# Fitting a minibinder to a uracil DNA glycosylase superfamily protein

How do you grip a surface that mixes acid with aromatic rings? This site, on a uracil DNA glycosylase superfamily protein from Morganellaceae, has a loop crowded with aspartate and glutamate beside a helical stretch bearing tryptophan, histidines and tyrosine. A binder has to cover the rings without leaving buried charges short of partners.

Target sequence: MENVNFYPWIGSNYENSMFGIKILILGESHYAEHDDEPDSDWTKHVVKHNAQYNPNAFFTKITKAVLGLNSGAELSEEMRSNFWEHVAFYNYVQGIVGESGRVRPTNEMWDGAERPFLSVVESLKPDVVIVLGAMLGEWVPTLNNDVKVAYLYHPSSGYFNYEGAIPTIKKAMDAAKRKSNS

Starting 65-residue minibinder: GYEDMTKEERKARLRELAEQVKAKQRAGATVAELRAIYREVVQLFGGPRGMHRAFKALEKLLAEP

Predicted structure:
Amino acid sequence: MENVNFYPWIGSNYENSMFGIKILILGESHYAEHDDEPDSDWTKHVVKHNAQYNPNAFFTKITKAVLGLNSGAELSEEMRSNFWEHVAFYNYVQGIVGESGRVRPTNEMWDGAERPFLSVVESLKPDVVIVLGAMLGEWVPTLNNDVKVAYLYHPSSGYFNYEGAIPTIKKAMDAAKRKSNS
Amino acid sequence: GYEDMTKEERKARLRELAEQVKAKQRAGATVAELRAIYREVVQLFGGPRGMHRAFKALEKLLAEP
Repeated sequence: MENVNFYPWIGSNYENSMFGIKILILGESHYAEHDDEPDSDWTKHVVKHNAQYNPNAFFTKITKAVLGLNSGAELSEEMRSNFWEHVAFYNYVQGIVGESGRVRPTNEMWDGAERPFLSVVESLKPDVVIVLGAMLGEWVPTLNNDVKVAYLYHPSSGYFNYEGAIPTIKKAMDAAKRKSNS
Repeated sequence: GYEDMTKEERKARLRELAEQVKAKQRAGATVAELRAIYREVVQLFGGPRGMHRAFKALEKLLAEP
């Protein structure tokens, strides 16, 4: 993957997922504290820790939304851990933005993100890309018509809700499944 | 707690946990079945702030024969 600084998380069953299609979940940015010393494994370890072993709200909301579960549904440890083995995850902006989300990517960081992202899409060949955030949705390039895209609000945004997210994801997934069956 | 451990004690515990991971992986353990071990590994490095260093150290040991 050319110009990729932080390699994507790739679930062990990404190619043969429980969904019958290849799903890439696209986040916006990387944040790290001064002493973290992030390297090319940073995204992989963030997913392992914050999605599988010590889940946080961001990854929990994504997991529920893709599984079609509402905010009140319980998500077992097994369901959480297993889900992330069936998808890929990548952050679009390939630099450390700052220590917290209060710091926003520069236009130069945004401009530099397209080539590595397209390289990731070429390598992973997803059927569906799930875009997490309205600002991210404005920057993500148009993809080949064979790739279905679900545009969501960021899970930490006040605009995010399961009533909107679930049908948006389902529409993209259903469209991807119909194409593969043709 | 882990804060009271010497550097040598933490290193020895990490190797012990790596062997547990290897044994469980050979037995076909799922990621969910390994969670408690991985959580302890992260605690050896000071909790969530140390997660990246913790996983780097563990992965190095898992790669050893």

Nothing here is measured: the structures are predicted, and every verdict on binding reflects how a model rates the interface. Each round makes swaps in the binder and compares the result with the incumbent, the best design so far.

## Round 1: Arg35Ala + Met51Phe

The predicted effect of Arg35Ala + Met51Phe is positive, and the pair becomes the incumbent. In the binder's third helix, Phe51 covers the same target residues as methionine did: Trp42, His45, Val46 and His49. A rigid ring may suit this largely aromatic patch better. In the second helix, Ala35 still touches target Tyr53 but gives up arginine's hydrogen bond to that backbone and its salt bridge to target Glu77. Either swap could be behind the gain.

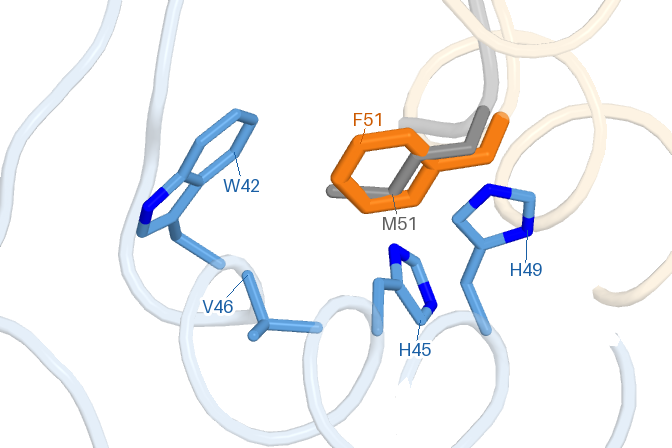
Met51Phe, with the old side chain in gray, the new one in orange, and target Trp42, His45, Val46 and His49 in blue. Dashes in these pictures mark polar contacts in a single prediction; the text follows the consensus of the predictions, so the two can differ.

## Round 2: Gly50His + Arg53Lys

Gly50His + Arg53Lys also has a positive predicted effect and is carried forward. Binder position 50, in the loop between the second and third helices, has no lasting contact with the target as either residue. Lys53 hydrogen-bonds to the backbone of target Asp35, just as arginine did. The contacts do not explain the improvement.

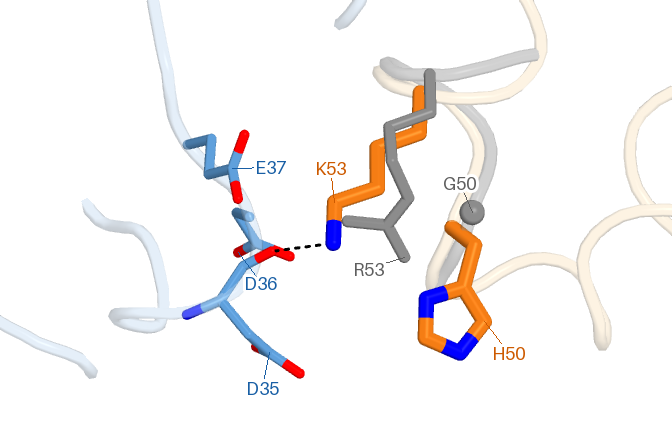
Arg53Lys and Gly50His near target Asp35, Asp36 and Glu37.

## Round 3: Lys53Arg + Lys56Phe

For Lys53Arg + Lys56Phe, the predicted effect is strongly negative. The restored arginine keeps the bond to target Asp35's backbone. Binder Lys56, however, lay against target His45 and formed a salt bridge with Asp39, whereas phenylalanine only grazes them. Losing that charge pair is the likelier cause, and the incumbent stays.

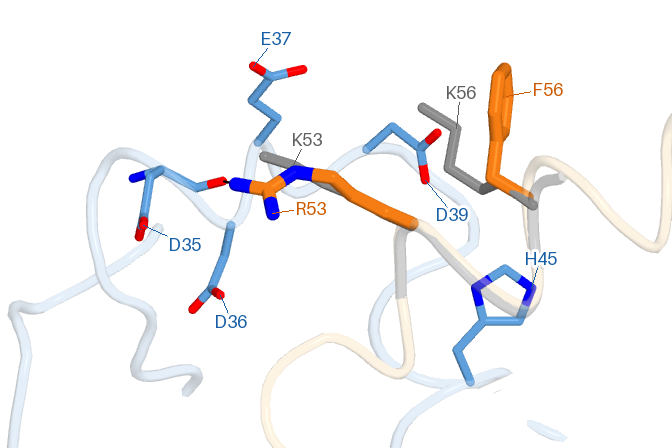
Lys56Phe and Lys53Arg with target Asp35, Asp36, Glu37, Asp39 and His45.

## Round 4: Arg39Ile + Phe55Asn

Arg39Ile + Phe55Asn is dropped, with a large negative predicted effect. Binder Arg39 links the second helix to target Glu77 and the backbone of Tyr53, and isoleucine can make neither polar link. Binder Phe55 rests on target His45, Lys48 and His49. The smaller asparagine keeps His45 and hydrogen-bonds to Lys48 but leaves His49. Both losses could matter.

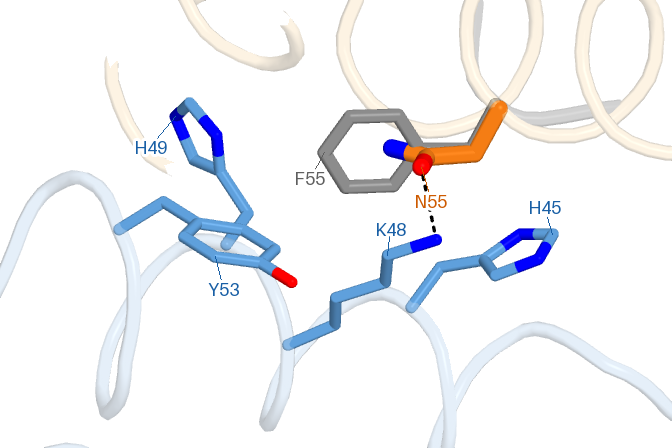
Phe55Asn beside target His45, Lys48, His49 and Tyr53.

## Round 5: Thr30Gln + Tyr38Val

With Thr30Gln + Tyr38Val, the predicted effect is sharply negative, and the model can no longer place the binder reliably. In the incumbent, Thr30 only brushes target Glu78, while Tyr38 leans on target Lys48 and Tyr53. Valine is probably too short to replace that ring, though the new contacts cannot be read.

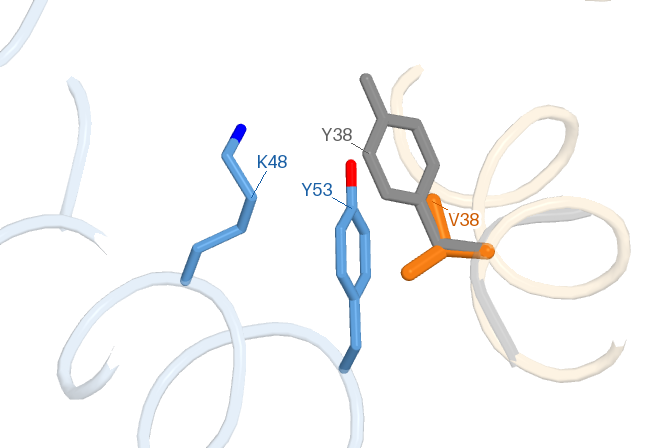
Tyr38Val, laid onto the incumbent's pose, with target Lys48 and Tyr53.

## Round 6: Ala35Leu + His52Phe

Ala35Leu + His52Phe has a strongly negative predicted effect. Leucine reaches beyond target Tyr53 to Gln52 and Glu77, and phenylalanine spreads onto target Pro38. But binder His52 hydrogen-bonded to target Asp39 and His45, which phenylalanine cannot do. Covering polar groups without bonding to them may be costly. Leucine's bulk may also interfere, since binder Val31 loses contact with target Tyr53 and Ser81.

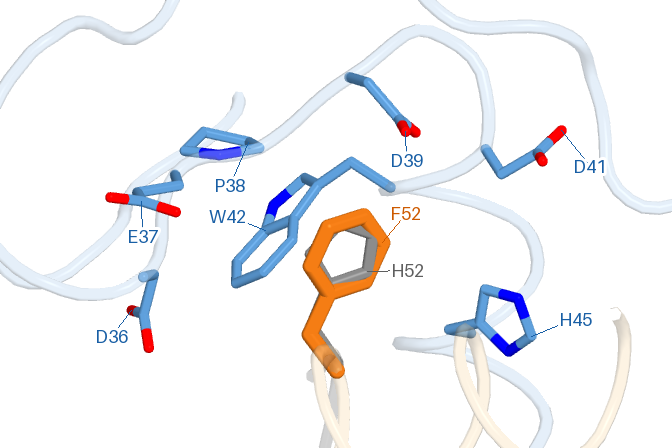
His52Phe among target Asp36, Glu37, Pro38, Asp39, Asp41, Trp42 and His45.

## Round 7: Arg49Tyr + Lys53Tyr

The predicted effect of Arg49Tyr + Lys53Tyr is heavily negative. From the binder's loop, Arg49 forms salt bridges with target Glu33, Asp35 and Asp36; tyrosine merely rests against Glu33. The binder's new Tyr53 adds packing and a bond to the backbone of target Glu37. These gains apparently cannot make up for removing positive charge beside so acidic a loop.

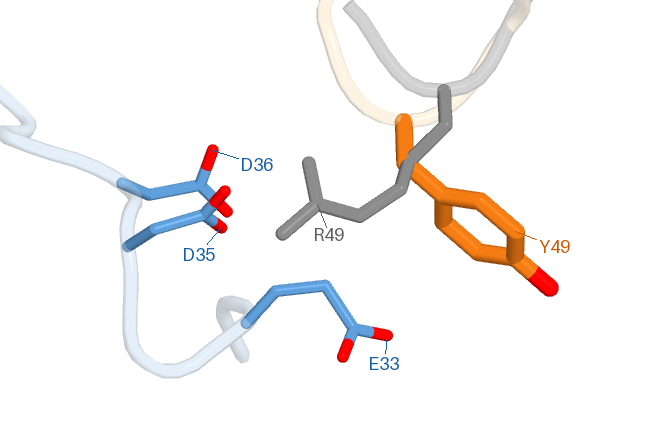
Arg49Tyr facing target Glu33, Asp35 and Asp36.

## Round 8: Arg49Met + Phe51Asn

Arg49Met + Phe51Asn yields a large negative predicted effect and no trustworthy binding arrangement. Methionine has no charge to offer the target's acidic loop, and asparagine is a small, polar substitute for the ring that covered target Trp42 and its neighbours. Either change could unsettle the interface.

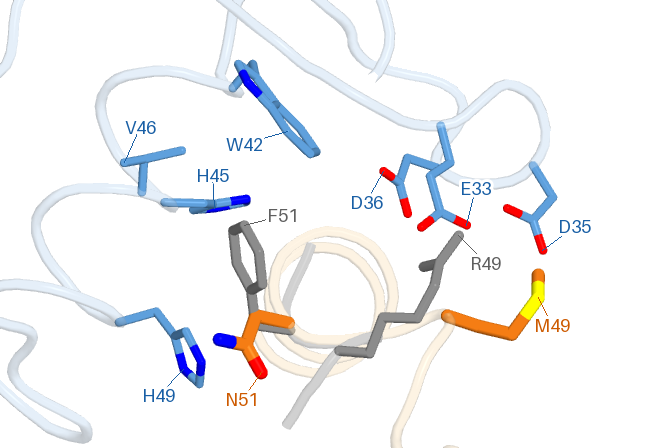
Phe51Asn and Arg49Met, laid onto the incumbent's pose, with target Glu33, Asp35, Asp36, Trp42, His45, Val46 and His49.

## Round 9: Pro48Leu + Arg49Ile

Pro48Leu + Arg49Ile is negative in its predicted effect, though less severely. Binder Leu48 trades proline's backbone hydrogen bond to target His49 for packing against His49 and Asn54. Ile49 loses the salt bridges and hardly reaches target Asp36. Every uncharged replacement of Arg49 so far has accompanied a setback, which suggests that its charge matters.

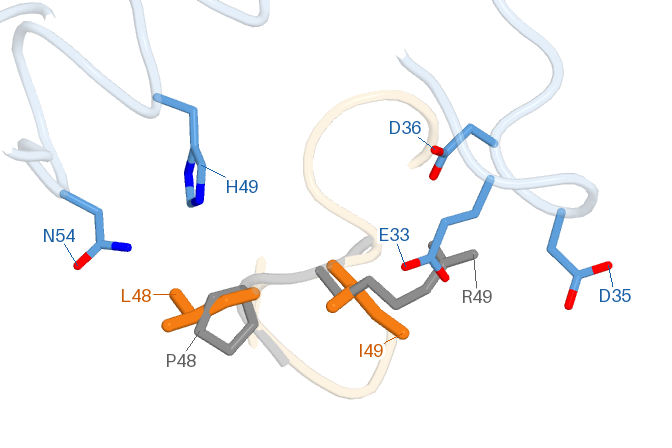
Arg49Ile and Pro48Leu with target Glu33, Asp35, Asp36, His49 and Asn54.

## Round 10: Ala32Gly + Phe55Tyr

The predicted effect is negative for Ala32Gly + Phe55Tyr. Binder Tyr55 preserves phenylalanine's packing and adds a hydrogen bond to target His49. Gly32 loses alanine's contacts with target Glu77 and Glu78 and only skims Ser81. Glycine also tends to loosen helices, so it is a plausible culprit, although tyrosine is not cleared.

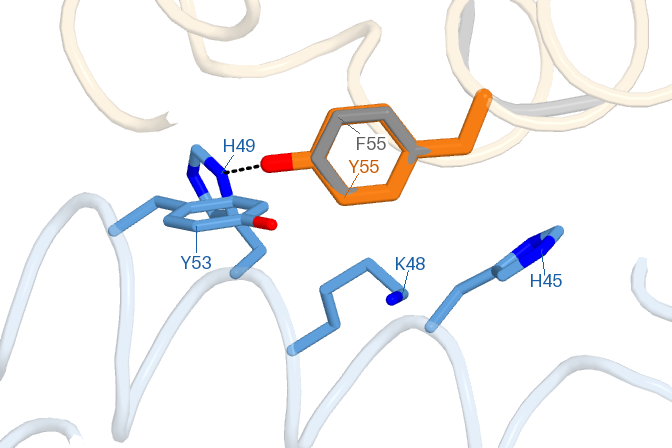
Phe55Tyr against target His45, Lys48, His49 and Tyr53.

## Round 11: Arg39Glu + Glu59Met

Arg39Glu + Glu59Met brings a steeply negative predicted effect, leaving the binder's position uncertain. The charge reversal would put an acid where arginine paired with target Glu77. Methionine would relieve binder Glu59's awkward closeness to target Asp41, but forfeit its hydrogen bond to His45. Repulsion at position 39 is a reasonable, unconfirmed explanation.

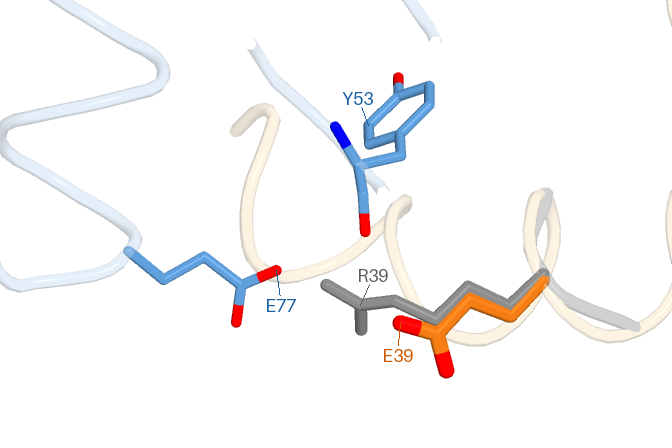
Arg39Glu, laid onto the incumbent's pose, with target Tyr53 and Glu77.

## Round 12: Val31Pro + Lys53Arg

Val31Pro + Lys53Arg has a positive predicted effect and takes over as incumbent. Proline sits at the start of the binder's second helix, where its rigid ring is usually well tolerated. It keeps valine's contacts with target Ser81 and Glu85 and replaces packing on target Tyr53 with a backbone hydrogen bond. Neighbouring Ala32 gains a backbone bond to target Ser81. Binder Arg53 holds no consistent contact here, so a better-seated helix end seems the likelier reason.

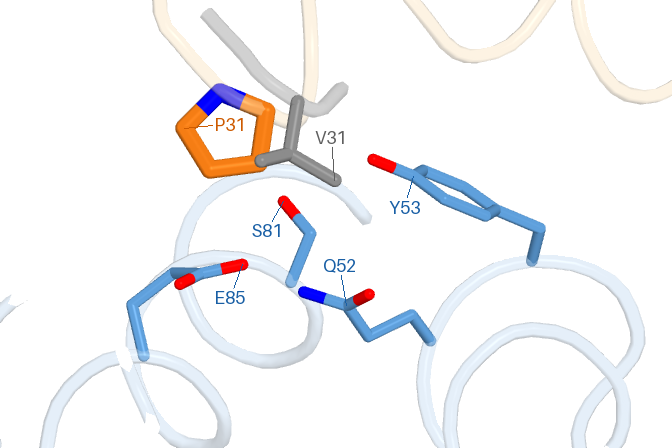
Val31Pro with target Gln52, Tyr53, Ser81 and Glu85.

## Round 13: Leu34Tyr + Pro48His

For Leu34Tyr + Pro48His, the predicted effect is positive, and both swaps are kept. Binder position 34 only grazes target Tyr53 before and after. Where proline offered a backbone bond, binder His48 both hydrogen-bonds to target His49 and packs against it and Asn54. Binder Val42 also meets target His49, and Pro31 reaches Asn82. Histidine's mix of polarity and flat surface may suit this spot, though its effect is not isolated.

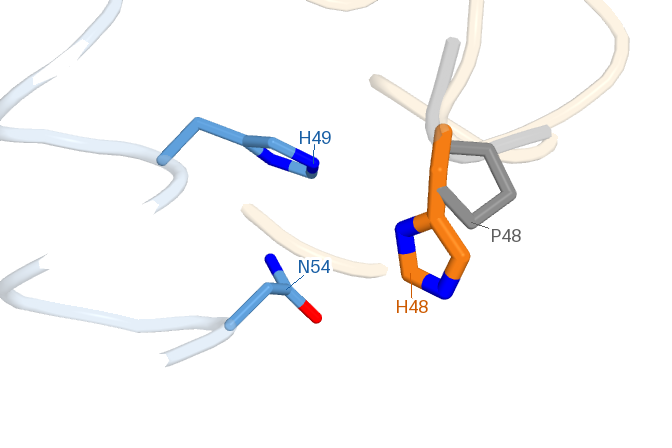
Pro48His beside target His49 and Asn54.

## Round 14: Val41Ala + Gln43Met

The predicted effect of Val41Ala + Gln43Met is negative. Neither second-helix position engages the target steadily, before or after. Yet binder Pro31 and Ala32 lose their backbone bonds to target Tyr53 and Ser81, and Pro31 leaves Asn82. The swaps may act indirectly by shifting the helix.

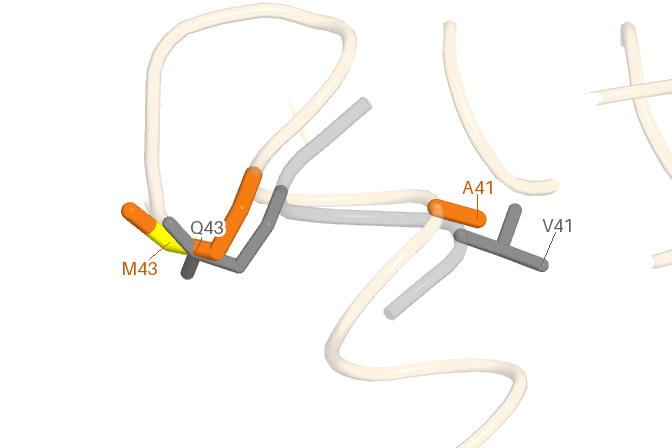
Val41Ala and Gln43Met, with no target residue close enough to draw.

## Round 15: Ala32Gly + Phe55Leu

Ala32Gly + Phe55Leu is set aside with a negative predicted effect. Binder Gly32 keeps the backbone bond to target Ser81 and adds one to Glu78, but loses alanine's packing there. Leu55 touches target His45 and Lys48 without reaching His49. Both designs containing Gly32 fall behind, but both also replace Phe55, so the blame cannot be divided.

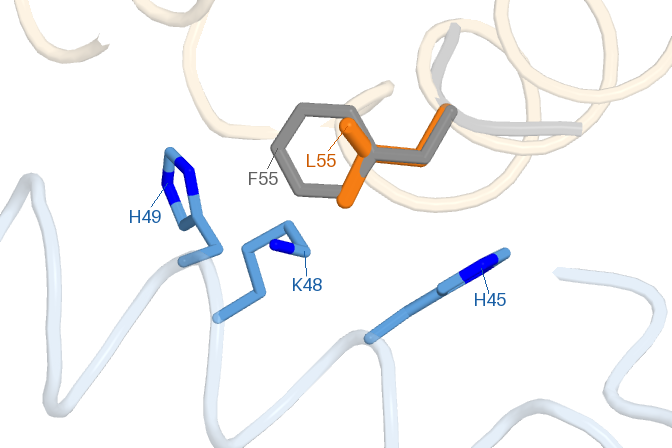
Phe55Leu with target His45, Lys48 and His49.

## The final design

The round 13 design is the best overall, with a confidently modelled interface and a predicted effect that is strongly positive relative to the start. It carries Val31Pro + Leu34Tyr + Arg35Ala + Pro48His + Gly50His + Met51Phe. Binder position 53 is arginine again, and in this model it bonds to the backbone of target Asp35.

Final sequence: GYEDMTKEERKARLRELAEQVKAKQRAGATPAEYAAIYREVVQLFGGHRHFHRAFKALEKLLAEP

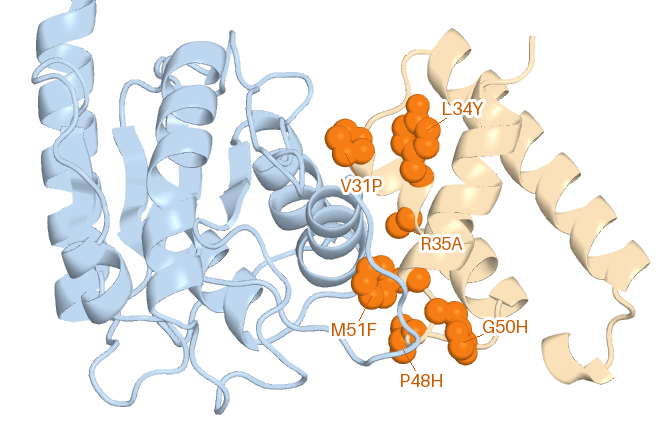
The final complex, with the target in pale blue, the binder in pale orange and the changed side chains as orange spheres.

## What this target wants from a binder

Because the swaps come in pairs, these preferences are inferences. The predictions favor rings against the target's helical stretch: binder Phe51 over Trp42, His45, Val46 and His49, Phe55 over His45, Lys48 and His49, and Tyr38 against Lys48 and Tyr53. Histidine fits where packing and hydrogen bonding are both on offer, at binder position 52 by target Asp39 and His45, and at position 48 by target His49.

They also favor positive charges facing the acids: binder Arg49 at target Glu33, Asp35 and Asp36, Lys56 at Asp39, and Arg39 at Glu77. Binder position 53 accepts lysine or arginine. Along the second helix, compact Pro31, Ala32 and Ala35 sit well against the target surface around Tyr53, Glu78 and Ser81.

The modelled results argue against neutralizing or reversing those charges, shrinking the rings, or trading His52's hydrogen bonds for hydrophobic bulk. Glycine at position 32 is suspect, and even swaps away from the interface, as at 41 and 43, can lower predicted binding.